Client: My target is the bacterial damage-inducible protein DinB: MTPEQAQVVVQLYCQDAATEAPTTRKVIAAVPAAKGAYAPHPTSTSALDLAWHIASSEVWFLNGVAAGNFPMEENKRPDSVRTPADVLAWYDSHFGPALEAARNISPELAAREIDFFGVVKLPNALYLGFMIKHSVHHRGQLSAYLRPMGAKVPSIYGGSADEPFEAAAATA

The starting minibinder is: GKMTTEEQFKKLKEELIAEAEAEAGGDDEMLAELMHQVGIRLILFLLMNFDSQDDFFATIKSYIQ

Predicted complex (target, then binder):
């Protein structure tokens, strides 16, 4: 991958992340404050911890791309993040700066092959694609929690029983 | 369940590498490109099978150590 190609890939994925963030926020916001401990099975992650995993992993990926390094550091949910609203407040204060940092990397850093914990070594720009896939995947998982919790399922890329397609298109 | 996630990852890695080597047929440039695709599949497996960073890092430490 050339520096010029990698720069285009970074811009594409950063735009995708910016476009996806409102939908991700809608799904997290739909988790009832009293239902953060809900899980569909005893071995499943709770709704609150899953919401945290989505938000914190996006920022972790963006900062890793910006630095050209993926730290193996625990990203535990802070004690101050106790509700879906706390997750959203954290996300709103951290996502924008992290996205801007990743968006502004040099073409050379975008093309640099970065190690991912000894599993693979890939062009840095490609890790943004994994971030998006990871978020969409787990956001779908969290969306599936909502109806059993008695919450409304927001529109994602189309209509839902609770939020018709036309409304979803207006908010995307 | 028949296999743990760790066992599934190891088996997937072995199979994908063997397939890439067979496909490349000794062409080093083709093998390098196929190994990028193997890496993509392995990262996706790791990311999609864990929904907490703690479990993800614990698994990575176990697999690559």

How does it sit?

Consultant: Nothing here has been made or tested; structures and binding outcomes alike are predictions. The binder's second helix lays I40, I43, L44 and L47 against target F130. Its third helix sets F57 among target W60, M72, E73 and F117. Between these helices, binder D51 hydrogen-bonds to target T45 and Q141.

Client: Would you keep or drop the binder variant with D to H at position 51?

Consultant: Either way; predicted binding doesn't shift. Histidine retains the hydrogen bond to target Q141, loses the one to T45 and leans on H138, perhaps an even trade. The start remains the working design.

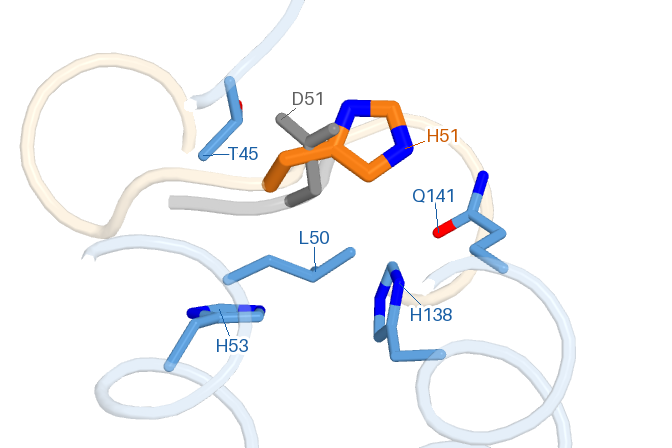
D to H at position 51, with the old side chain gray, the new one orange, and target residues including T45, H138 and Q141 blue. Only one of the repeated predictions is pictured each time, with dashes for its possible hydrogen bonds; a bond that most other predictions lack is treated as absent in the text.

Client: Briefly: D to S at position 51 and binding?

Consultant: No real effect is predicted. Serine still hydrogen-bonds to target T45, though not Q141, suggesting this loop position can do without a charge. D51 stays.

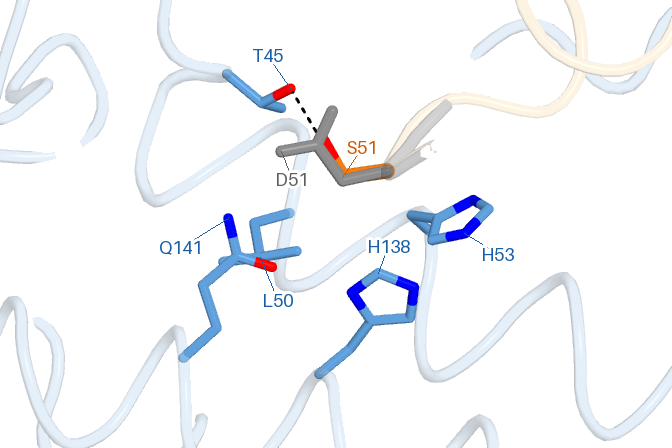
D to S at position 51, beside target T45 and Q141.

Client: What's the binding outcome of L to F at position 46 with F to R at position 57?

Consultant: A predicted reduction, so neither is kept. Binder L46 normally touches target V119, and F57 occupies a largely nonpolar patch. Arginine may suit that patch poorly, but this variant has no reliable placement, and either edit could be responsible.

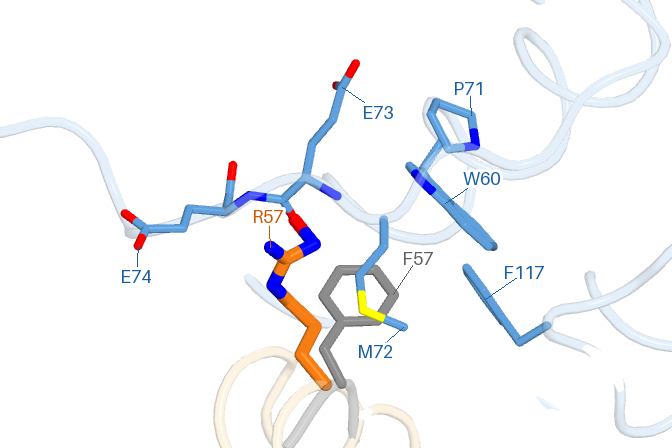
F to R at position 57, near target W60, M72 and F117.

Client: In what direction, if any, would I to K at position 43 move binding?

Consultant: Downward, by prediction, so I43 stays. Isoleucine nestles against target F116, V120 and F130. Where lysine would sit is uncertain, but burying a charge among those greasy side chains is probably costly.

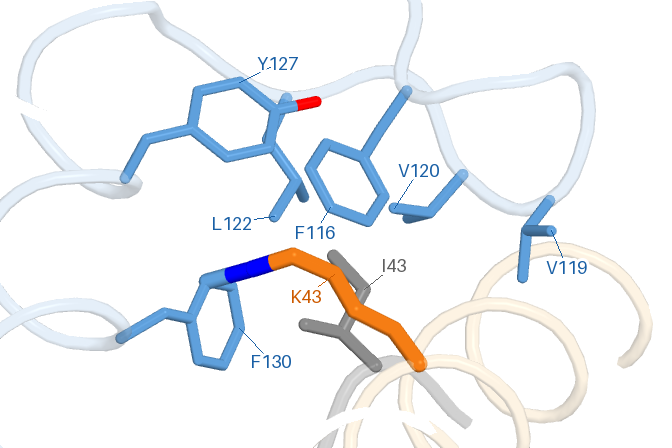
I to K at position 43, near target F116, V120 and F130.

Client: Keep or drop S to A at position 52 with F to N at position 57?

Consultant: Drop it; predicted binding suffers, and no dependable bound arrangement emerges. The binder's loop residue S52 only grazes target H53, so losing the well-packed ring at 57 seems the likelier cause, though the edits aren't separated.

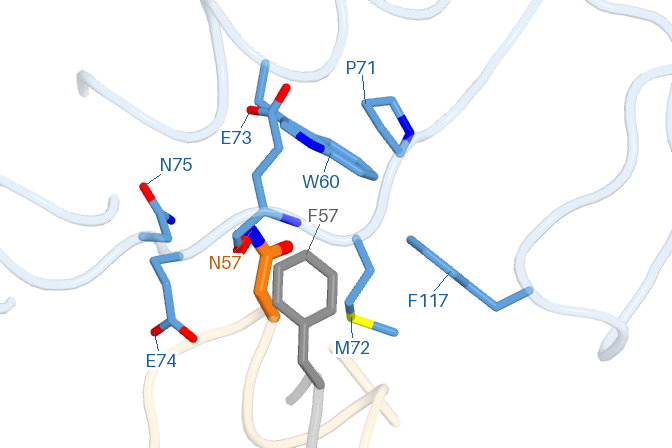
F to N at position 57, beside target W60, M72 and F117.

Client: Briefly: Q to M at position 53, plus I to Y at position 64?

Consultant: They greatly improve predicted binding, and both enter the working design. On the third helix, glutamine touches target N75, while methionine also reaches target H53, S57 and W60. Isoleucine only skims target F117, whereas tyrosine rests on V119. Binder D54 also gains a hydrogen bond to the target's N75 backbone. Fuller packing at both ends of the helix plausibly helps, but each edit's share is unknown.

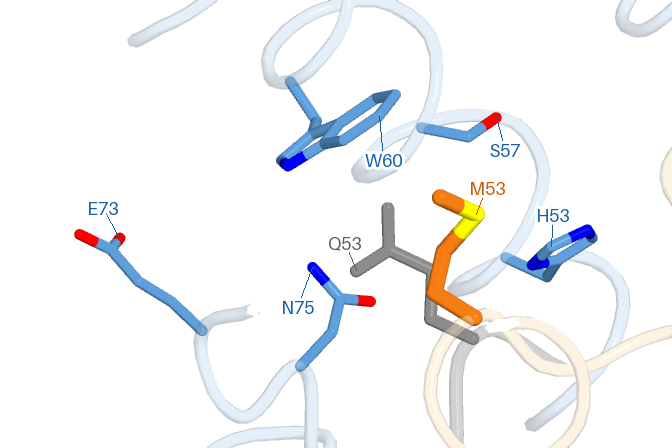
Q to M at position 53, with target H53, S57, W60 and N75.

Client: What's the outcome of H to K at position 36?

Consultant: No meaningful shift in predicted binding, so H36 stays. This second-helix histidine hydrogen-bonds to the backbone of target K121, which lysine merely brushes. That bond apparently contributes little.

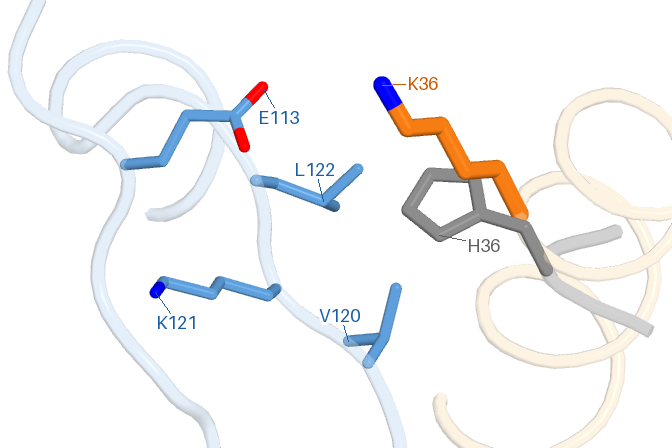
H to K at position 36, near target E113, V120 and K121.

Client: Which way would binding move with D to S at position 51 and I to F at position 60?

Consultant: Sharply downward in the prediction; neither carries forward. Serine loses the hydrogen bonds to target T45, H53 and Q141. Phenylalanine keeps isoleucine's contacts with target M72 and F117 and adds V119. Serine alone is neutral in the starting design, so the bulkier ring or the combination may be at fault.

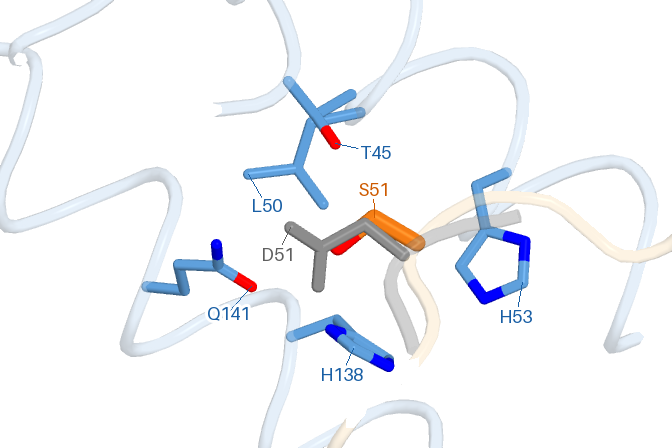
D to S at position 51, with target T45, H53 and Q141.

Client: Would you keep G to W at position 39 with D to N at position 54?

Consultant: Drop it; modelled binding suffers badly. On the second helix, glycine scarcely meets target V119 and V120, while tryptophan presses on V120. Asparagine preserves the bond to target N75's backbone, and binder D51 loses touch with target L50. These contacts don't explain so large a fall.

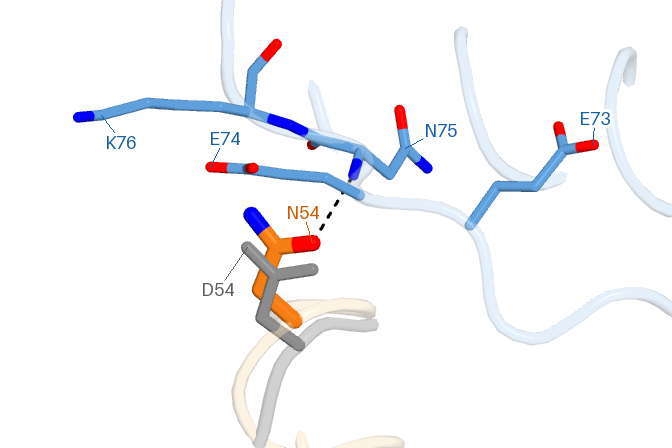
D to N at position 54, near target E74, N75 and K76.

Client: Briefly: I to L at position 43 and binding?

Consultant: Improves it, by prediction, so L43 joins the working design. Leucine keeps target F116 and F130 and exchanges V119 for V120, while binder L46 picks up target V119. Its different branching may fit this hydrophobic patch better, although some contacts elsewhere lapse.

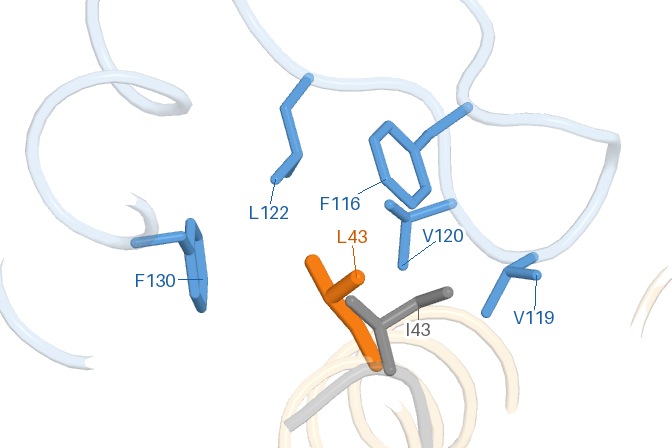
I to L at position 43, among target F116, V119, V120 and F130.

Client: What's the outcome of G to Y at position 39 with L to Y at position 42?

Consultant: A large reduction in predicted binding; both are dropped. The original residues lie just within reach of target V119. Two added rings might crowd that strand, but without a trustworthy placement this is conjecture.

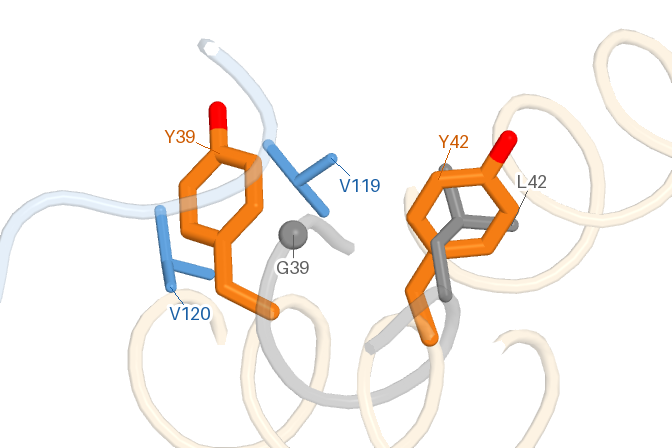
G to Y at position 39 and L to Y at position 42, near target V119 and V120.

Client: In what direction would L to Y at position 43 with L to M at position 44 move binding?

Consultant: Steeply downward, as computed, so both leucines stay. Tyrosine retains leucine's partners and adds target Y127; methionine still meets target F130. The contacts show no obvious defect, though tyrosine may be too large or polar here.

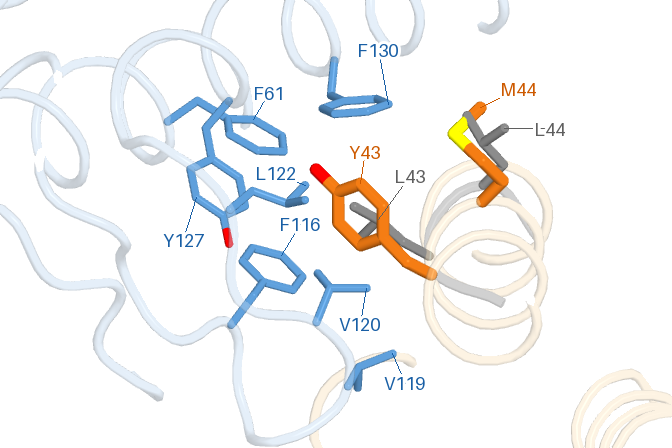
L to Y at position 43 and L to M at position 44, with target F116, Y127 and F130.

Client: Keep or drop L to F at position 46 with M to E at position 53?

Consultant: Drop it; expected binding suffers greatly, and the binder's placement becomes uncertain. Glutamate brings charge where methionine lies against target H53, W60 and N75, which may be unfavorable. Phenylalanine could also disturb the fit at target V119.

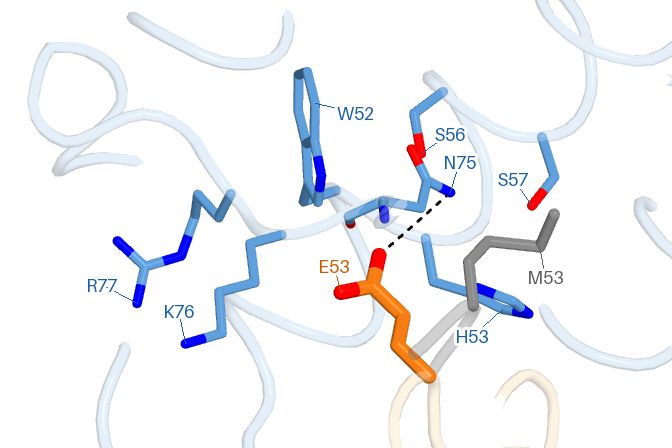
M to E at position 53, near target H53, S57 and N75.

Client: Briefly: I to E at position 17, plus S to K at position 62?

Consultant: They improve predicted binding, and the working design takes both. These positions, on the first and third helices, make no lasting target contact before or after, and binder L43 loses target V120. The interface doesn't explain the gain.

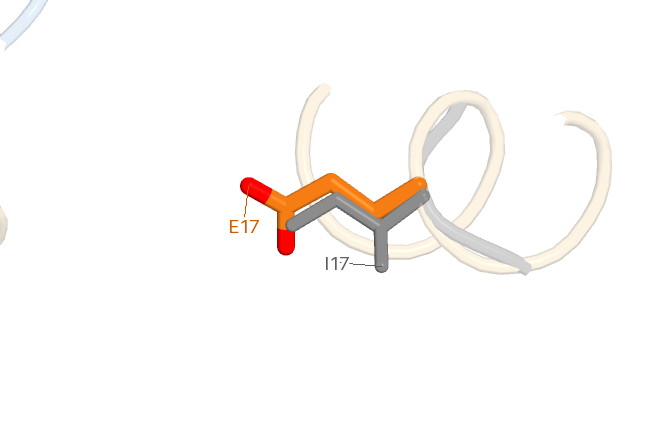
I to E at position 17, with no target residue close enough to draw.

Client: What's the binding outcome of K to P at position 2 with F to L at position 56?

Consultant: A predicted improvement, so both carry forward. Position 2, in a loop, has no steady target partner either way, and leucine gives up phenylalanine's contact with target F116. Meanwhile binder L43 regains target V120, and binder D51's backbone bonds to target H53. The interface may settle better, though neither edit can be credited alone.

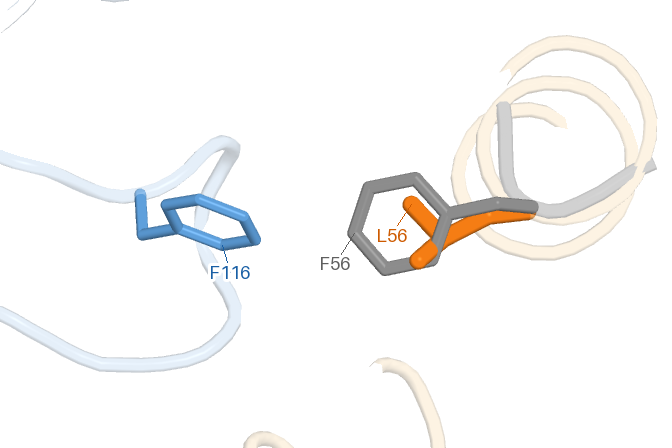
F to L at position 56, beside target F116.

Client: Which way would F to D at position 57 with K to R at position 61 move binding?

Consultant: Far downward, by prediction; neither is kept. Of phenylalanine's target partners, aspartate retains only M72. Arginine bonds to that residue's backbone where lysine simply rests against it. Losing the ring's packing probably dominates, consistent with the other variants that replace it.

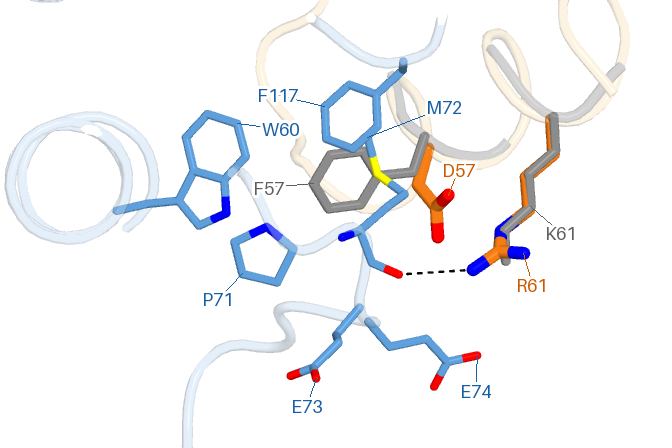
F to D at position 57 and K to R at position 61, with target W60, M72 and F117.

Client: Which design comes out best?

Consultant: The working design carrying P2, E17, L43, M53, L56, K62 and Y64. It has a confidently modelled interface and is predicted to bind far better than the start: GPMTTEEQFKKLKEELEAEAEAEAGGDDEMLAELMHQVGIRLLLFLLMNFDSMDDLFATIKKYYQ

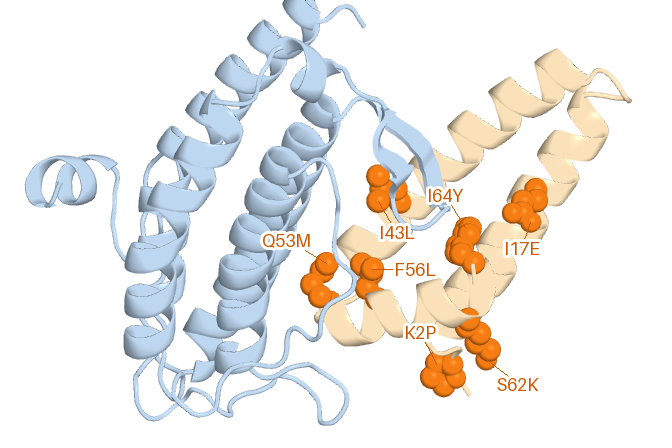
The whole final complex, target pale blue and binder pale orange, with side chains that differ from the start as orange spheres.

Client: So what does this target want?

Consultant: The predictions favor well-fitted nonpolar side chains on two binder helices. On the second, leucine at 43 suits target F116, V120 and F130, while binder L47 and M48 pack around target H134 and make backbone hydrogen bonds to target H138 and H137. On the third, they favor aromatic F57 against target W60 and F117, plus the pairing of binder M53, reaching target W60, with Y64, covering target V119. Binder position 51 accepts several hydrogen-bonding side chains, at least in the starting design.

They disfavor lysine at binder position 43. Judging only from paired edits, they also discourage polar or charged residues at 57, glutamate at 53, and added aromatic bulk at 39, 42, 43, 46 and 60.